Q: What surface does the binder cover on this target, a DUF3168 domain-containing protein from Sphingomonadaceae?

A: It covers a face built mostly from strands, where valines and phenylalanines form a nonpolar patch among arginines and glutamates. However plausible, the structures and binding effects described here are computed, not measured.

Q: Here is the target sequence: MSAHAVLTEAVEAVLGAHPGLGIAINGVFDAAPARAVRPFAVVEDPVLVDWSTKDMMGREGRLAVGLFEAGEDRARLRALADHAAAAVSGLPSELGEGWRIASLAFLRSRIFREGPGLCAAVVEFRVRMLQAN

And here is the starting minibinder, 85 residues long: PQEYLELVQGLLAIAEANLDLAEEAAEEGDEEAALAFIYGFYFYMFRFVMNVHVAYAIGNPEEREEVERLDDEADELDERVEALQ

Backbone model:
Amino acid sequence: MSAHAVLTEAVEAVLGAHPGLGIAINGVFDAAPARAVRPFAVVEDPVLVDWSTKDMMGREGRLAVGLFEAGEDRARLRALADHAAAAVSGLPSELGEGWRIASLAFLRSRIFREGPGLCAAVVEFRVRMLQAN
Amino acid sequence: PQEYLELVQGLLAIAEANLDLAEEAAEEGDEEAALAFIYGFYFYMFRFVMNVHVAYAIGNPEEREEVERLDDEADELDERVEALQ
Repeated sequence: MSAHAVLTEAVEAVLGAHPGLGIAINGVFDAAPARAVRPFAVVEDPVLVDWSTKDMMGREGRLAVGLFEAGEDRARLRALADHAAAAVSGLPSELGEGWRIASLAFLRSRIFREGPGLCAAVVEFRVRMLQAN
Repeated sequence: PQEYLELVQGLLAIAEANLDLAEEAAEEGDEEAALAFIYGFYFYMFRFVMNVHVAYAIGNPEEREEVERLDDEADELDERVEALQ
């Protein structure tokens, strides 16, 4: 299983298990569904590039989680984004198949108004991963 | 320059153009036009955010430095649009 698959599965799991999100959102997806009921979360497929050491396979990139809300309650959406950031910050260091988090840094959170009664937030992290032999 | 860097530079420029128009409309008291341009701003900003990861990932050091500058510019645009709301 690729590093990005291992990472995205772990992110989906922590988002789905987070107490502040689990009862507040209708699902966690790997792509925006055509007909999902808001609110929901999407784990964007990360683009990971080589970050290998001499002895260990490594990958680095940006991780993004989208929160999609119905309505224009920016405070509610901000709360969902904060919960998502907390969930991702709580990723276990060991992700599976020998992959582990070497560093995970919060970059930013942005809110977007998509149109009347539709808004979204995107939470971004920088991630670096190494694979044990 | 790589194709994704040019794309995100363009997306951010269009987002800023929409914000300029939103600010002009708001100054004129045209709330409906201002809101329409605010939605235009967010449309292009969202696409910028979704593509900037690729531009960074495949970029050389100089291109990555430019992406970081674009991220800073995007943060400044977010502050401007918040001021309209």

How do they fit together?

A: The binder's second helix lays aromatic and other nonpolar side chains over the target's F112, V122 and their neighbours. Its third helix offers acidic side chains to the target's R62, R74, R108 and R110. This sequence is the working design, which receives each mutation until a better mutant replaces it.

Q: What does Q85F do at the binder's C-terminus?

A: The predicted effect is strongly negative. Q85 rests against the target's R113 and hydrogen-bonds to it, whereas the mutant cannot be placed reliably. Phenylalanine has no polar group to make that bond, which may be the cause.

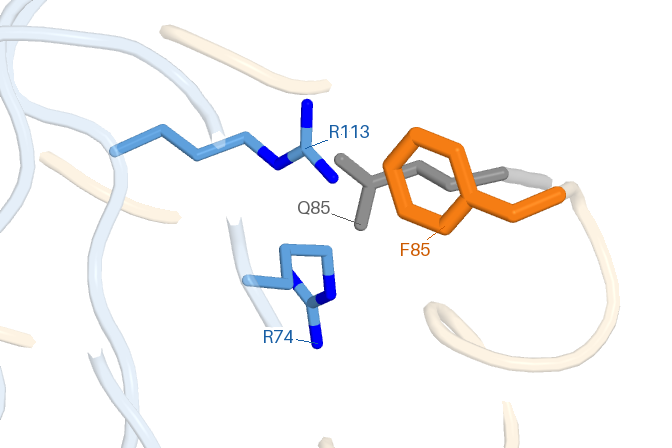
Q85F near target R74 and R113, with the old side chain gray, the new one orange and target residues blue. Only one of the repeated predictions is pictured each time, with dashes for its possible hydrogen bonds; the text counts only contacts that most of the models share.

Q: And Y39W/D71L, spanning the second and third helices?

A: This mutant is far less likely to bind, by the model. Y39 lies on the target's R113, G115 and P116, and D71 forms salt bridges with its R62 and R108. With a larger ring and one less acid, no dependable complex emerges. Either mutation could be responsible.

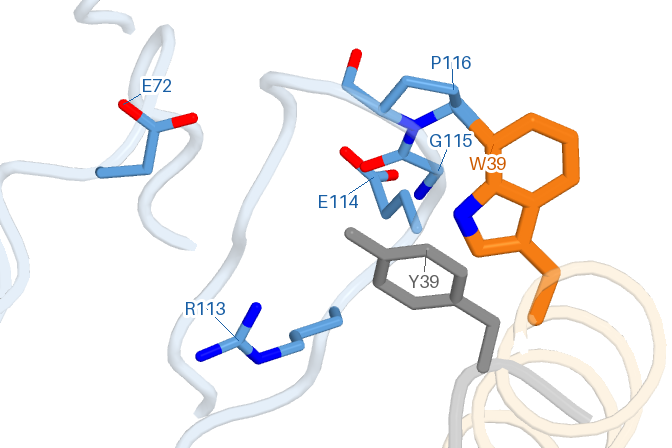
Y39W beside target R113, G115 and P116.

Q: What about D71E alone?

A: Predicted binding is about level, so D71 stays. The longer acid keeps the salt bridge to target R108, loses the one to R62 and approaches the target's negatively charged E124. Retaining the charge seems to be enough, even with altered geometry.

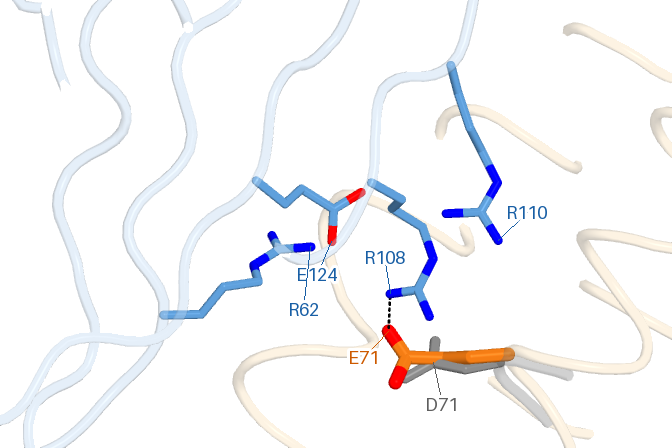
D71E among target R62, R108, R110 and E124.

Q: How does V54R fare in the second helix?

A: The predicted effect is neutral, and it is not kept. Valine only grazes the target's V47, while the longer arginine settles against it without evident benefit.

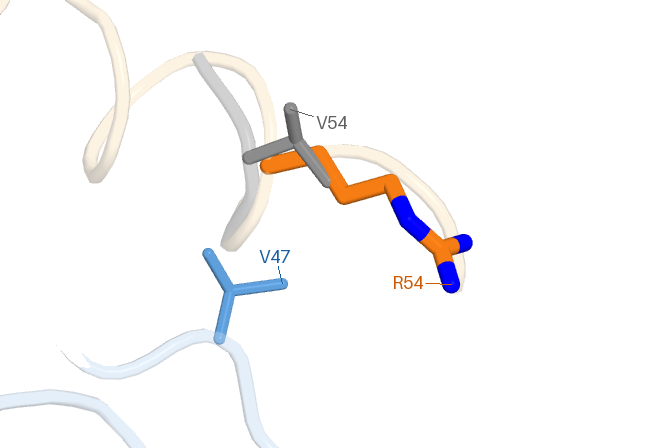
V54R next to target V47.

Q: What happens with D71K?

A: The modelled interface deteriorates sharply, leaving the binder's placement uncertain. Lysine puts a positive charge where aspartate pairs with the target's R62 and R108, so repulsion probably replaces attraction.

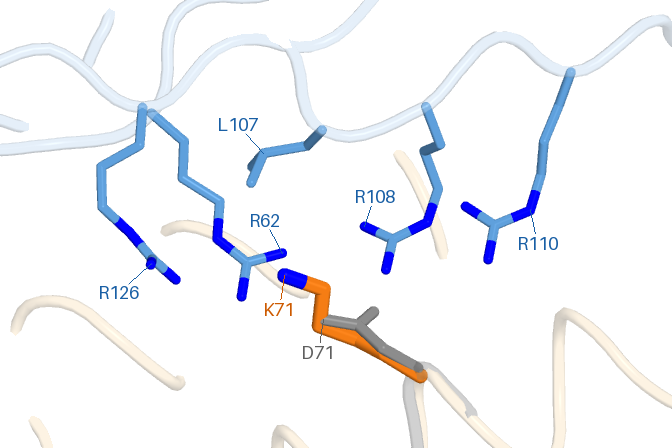
D71K laid onto the earlier design's pose, near target R62, R108 and R110.

Q: And E68V/D71A, both in the third helix?

A: That is a much poorer predicted binder, with no convincing arrangement on the target. E68 only brushes target R126, so losing D71's salt bridges is the likelier cause, although the pair does not separate the two.

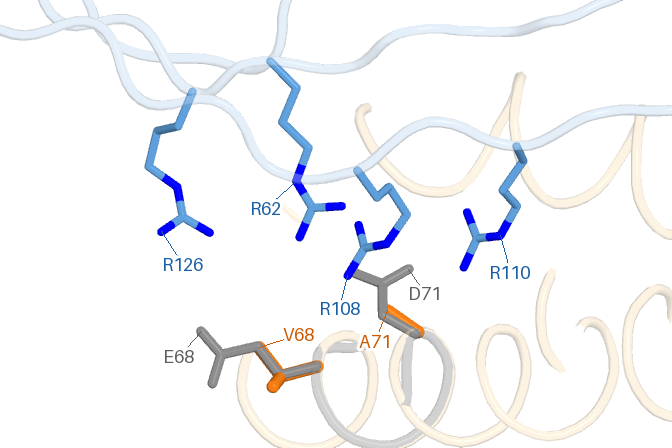
E68V/D71A laid onto the earlier design's pose, with target R62, R108 and R126.

Q: What comes of Y42Q/F46W in the second helix?

A: By the model, binding becomes much less likely. Y42 covers the target's F112 and R113, and F46 meets its F68, F112 and V122. The mutant has no trustworthy placement. Glutamine may cover too little of the patch, or tryptophan may crowd it.

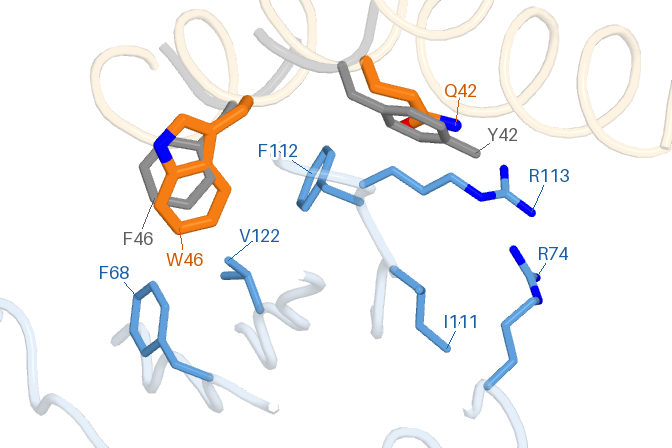
Y42Q/F46W with target F68, F112, R113 and V122.

Q: How about H53E/D71L?

A: The predicted effect is heavily negative, and the complex is unresolved. H53, in the second helix, sits against target R62 and E124, where a glutamate could be repelled by E124. Leucine also removes D71's charge, so the blame cannot be assigned.

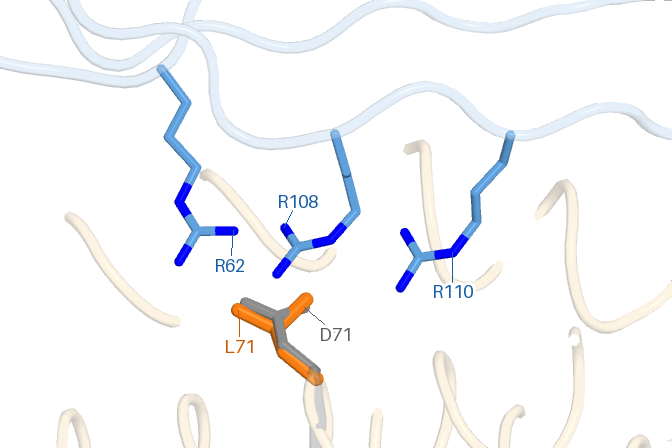
D71L laid onto the earlier design's pose, beside target R62, R108 and R110.

Q: And Y39L/H53Y?

A: The modelled interface deteriorates badly, and the new contacts cannot be read with confidence. Leucine offers less flat surface to the target's G115 and P116, while tyrosine may be too large beside its R62 and E124. Either could contribute.

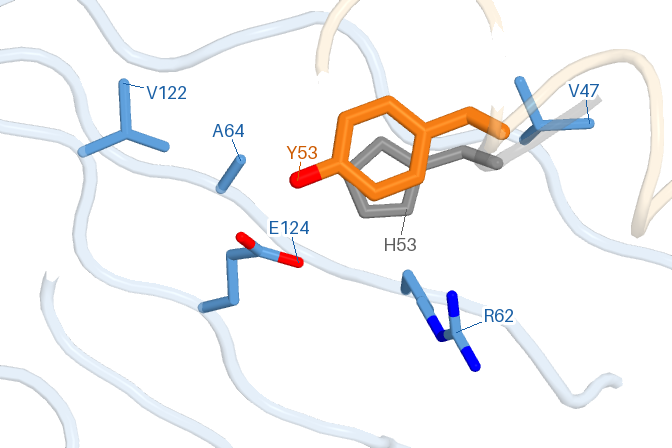
H53Y near target R62, A64 and E124.

Q: What does Y42L/D78Q give?

A: It gives a far poorer predicted binder that finds no settled position. The mutant gives up both the ring lying on target F112 and the third-helix charge paired with target R110. Both losses are plausible causes.

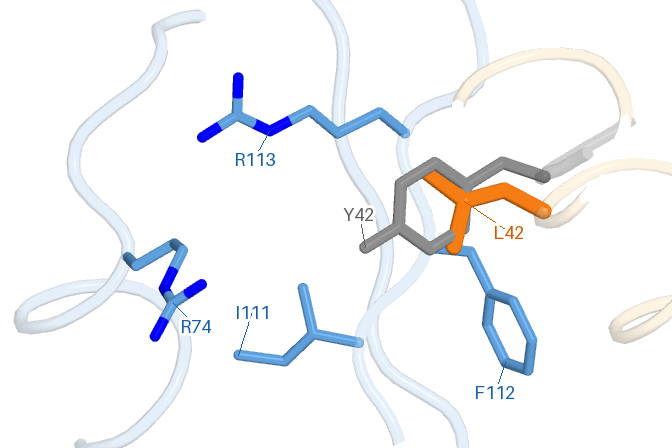
Y42L beside target F112 and R113.

Q: What about F46Y/V52T in the second helix?

A: The modelled interface improves greatly, and this becomes the working design. Y46 still lies on target F112 and V122 but leaves F68, and T52, like the valine, only skims target R62. Elsewhere, the binder's H53 gains a hydrogen bond to target E124, while its D75 loses a salt bridge to target R108. A subtle reseating may help, but neither mutation can take the credit alone.

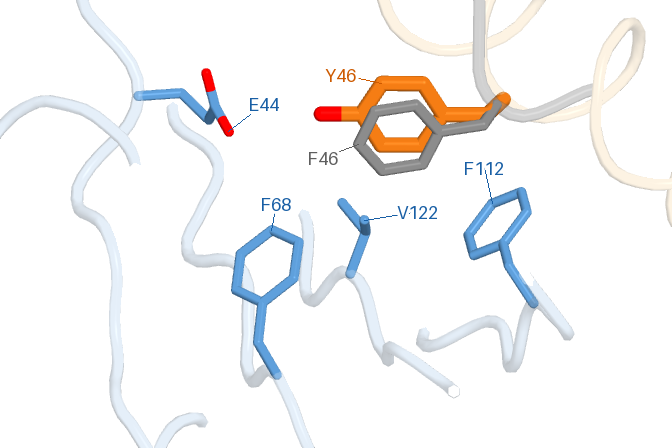
F46Y among target E44, F68, F112 and V122.

Q: On that background, what does I58L do?

A: Predicted binding hardly moves, so I58 remains. In the second helix, isoleucine makes no lasting target contact and leucine only just reaches target V49, presumably too little to matter.

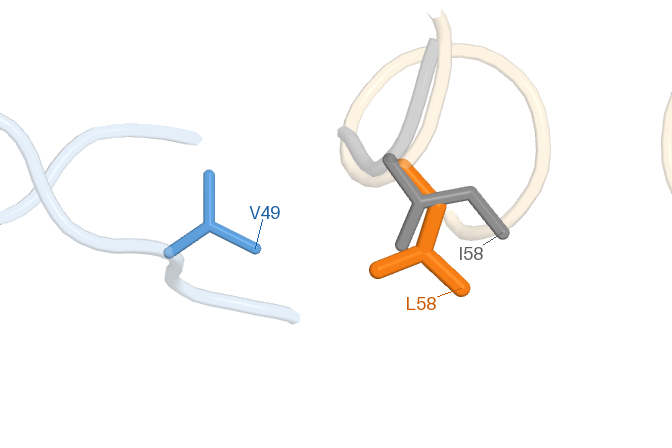
I58L near target V49.

Q: And H53F/R64K?

A: This mutant is much less likely to bind, by the model. F53 touches the target's V47, R62, A64 and E124 but cannot hydrogen-bond to E124. In the third helix, K64 loses arginine's salt bridge to target E60. The binder's M50 also leaves target E44. New salt bridges from its E68 and D75 to target R126 and R108 apparently do not make up for these losses.

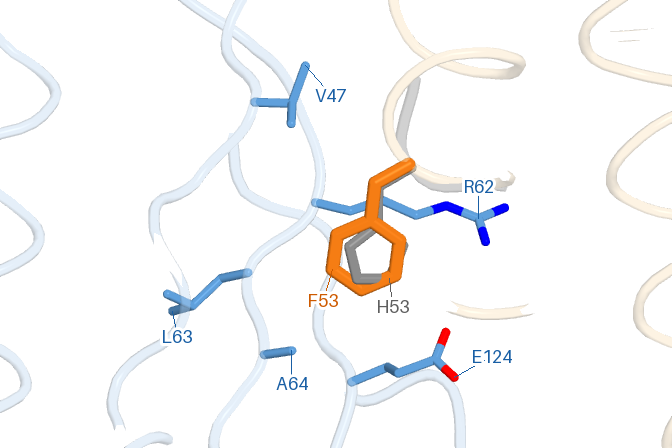
H53F with target V47, R62, A64 and E124.

Q: How does Y46F/H53N compare?

A: It is a poorer predicted binder. F46 covers target F112 and V122 just as tyrosine does, while N53 keeps target R62 but loses the hydrogen bond to E124. That points tentatively to the shorter side chain at position 53.

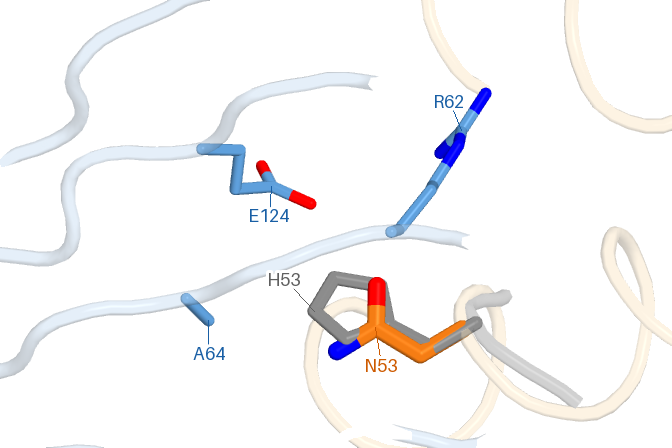
H53N beside target R62, A64 and E124.

Q: What about I38Q in the second helix?

A: The predicted effect is negligible, and I38 stays. Glutamine turns a glancing contact with target R113 into a hydrogen bond, but the binder's V49 slips off target F112. The two changes may cancel.

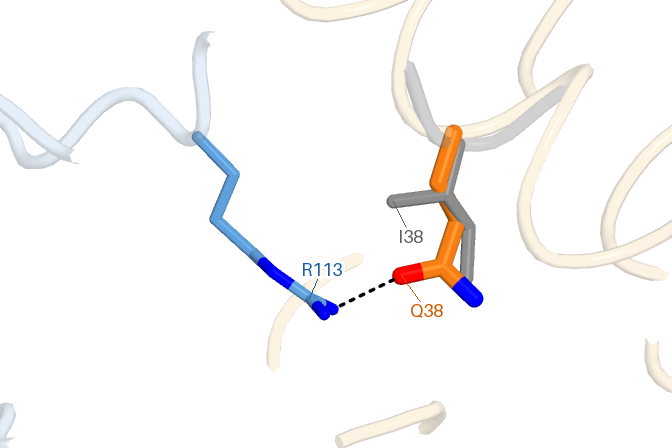
I38Q next to target R113.

Q: And M50K/V54I, further along that helix?

A: The modelled interface is about as good as before, so neither is adopted. M50 rests on target E44 and V122, whereas lysine forms a salt bridge with E44 and gives up V122, perhaps an even trade. Position 54 still only grazes target V47, and the binder's D75 regains its bridge to target R108.

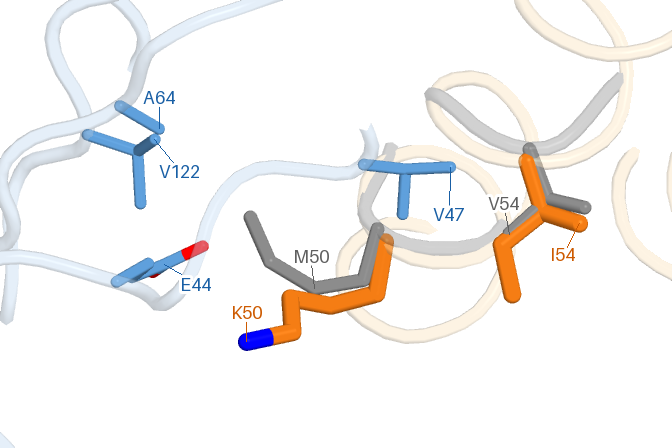
M50K/V54I with target E44, V47 and V122.

Q: What does Y56W do in the same helix?

A: The predicted effect is positive, and W56 joins the working design. Tyrosine lies against target R62 and R126, hydrogen-bonding to R126. Tryptophan drops that bond but keeps both arginines and extends over the target's E60 and G61, while the binder's H53 picks up target A64. Broad rings stack well on arginines, and the wider coverage probably outweighs the lost bond.

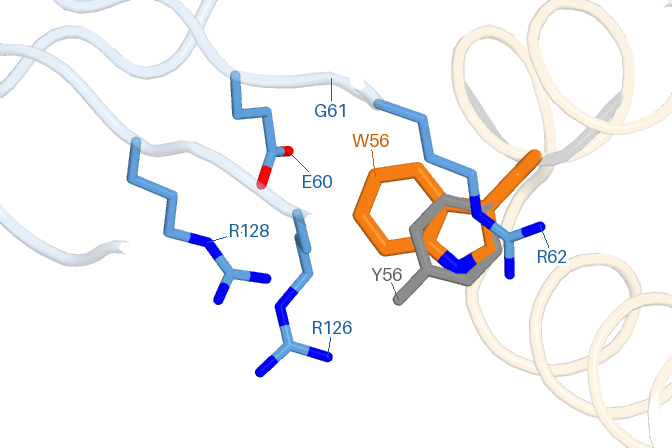
Y56W against target E60, G61, R62 and R126.

Q: With W56 present, how does I58L fare?

A: The model finds it about equally likely to bind, and it is not kept. Both side chains merely brush target V49, and the binder's H53 loses target A64 at no apparent cost.

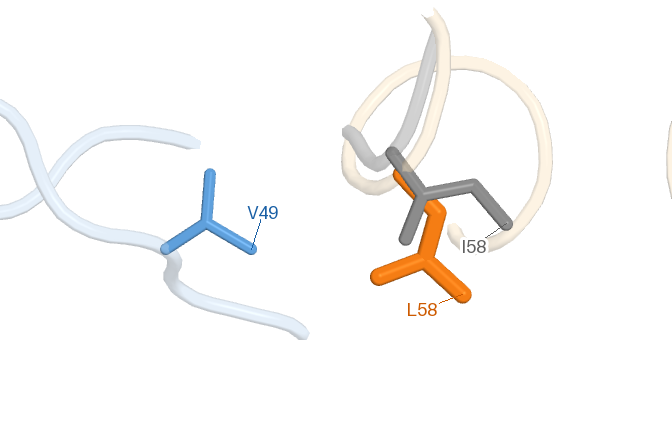
I58L beside target V49.

Q: And Y46F by itself?

A: Predicted binding is essentially unchanged, so Y46 stays. Either ring covers target F112 and V122, though the binder's H53 again loses target A64. The hydroxyl looks dispensable here, which strengthens the case against H53N in Y46F/H53N. It also hints that T52 matters in F46Y/V52T, though its sparse contacts do not explain how.

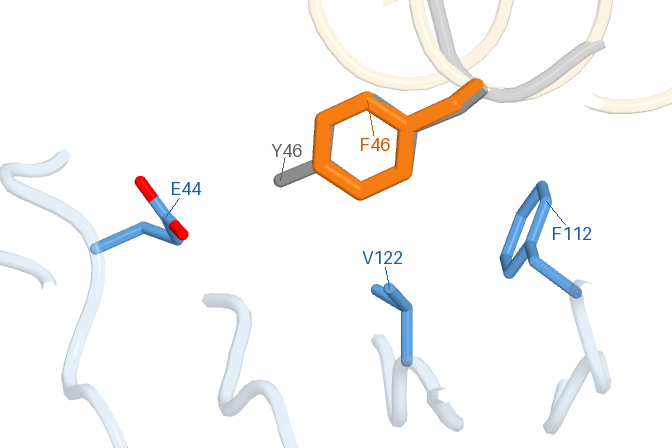
Y46F near target E44, F112 and V122.

Q: Which design comes out best overall?

A: The one carrying F46Y/V52T/Y56W, a far better predicted binder than the start, with a confidently modelled interface. Its sequence is: PQEYLELVQGLLAIAEANLDLAEEAAEEGDEEAALAFIYGFYFYMYRFVMNTHVAWAIGNPEEREEVERLDDEADELDERVEALQ

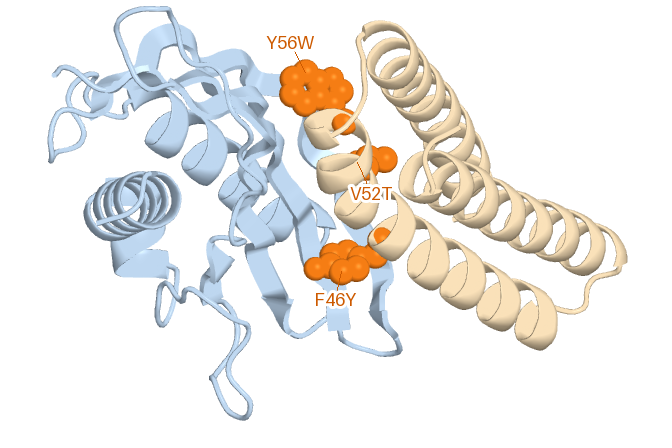
The whole final complex, with the target pale blue, the binder pale orange and the F46Y/V52T/Y56W side chains as orange spheres.

Q: So what does this target want from a binder?

A: The predictions favor a second helix rich in rings: tyrosine or phenylalanine at 46 over target F112 and V122, histidine at 53 to hydrogen-bond with target E124, and tryptophan at 56 against target R62 and R126. T52 is worth keeping as part of the largest predicted gain. They also favor an acid at 71 facing target R108, and glutamine over phenylalanine at 85 beside target R113. The binder's Y39, Y42, R64 and D78 look worth preserving, though that evidence comes only from paired mutations.

The predictions argue against reversing or removing the charge at 71 and against replacing H53, although only the charge reversal is seen in isolation. The mutations at 38, 50, 54 and 58 make little predicted difference, even where they add a hydrogen bond or salt bridge, so a new contact has to be weighed against the packing it displaces.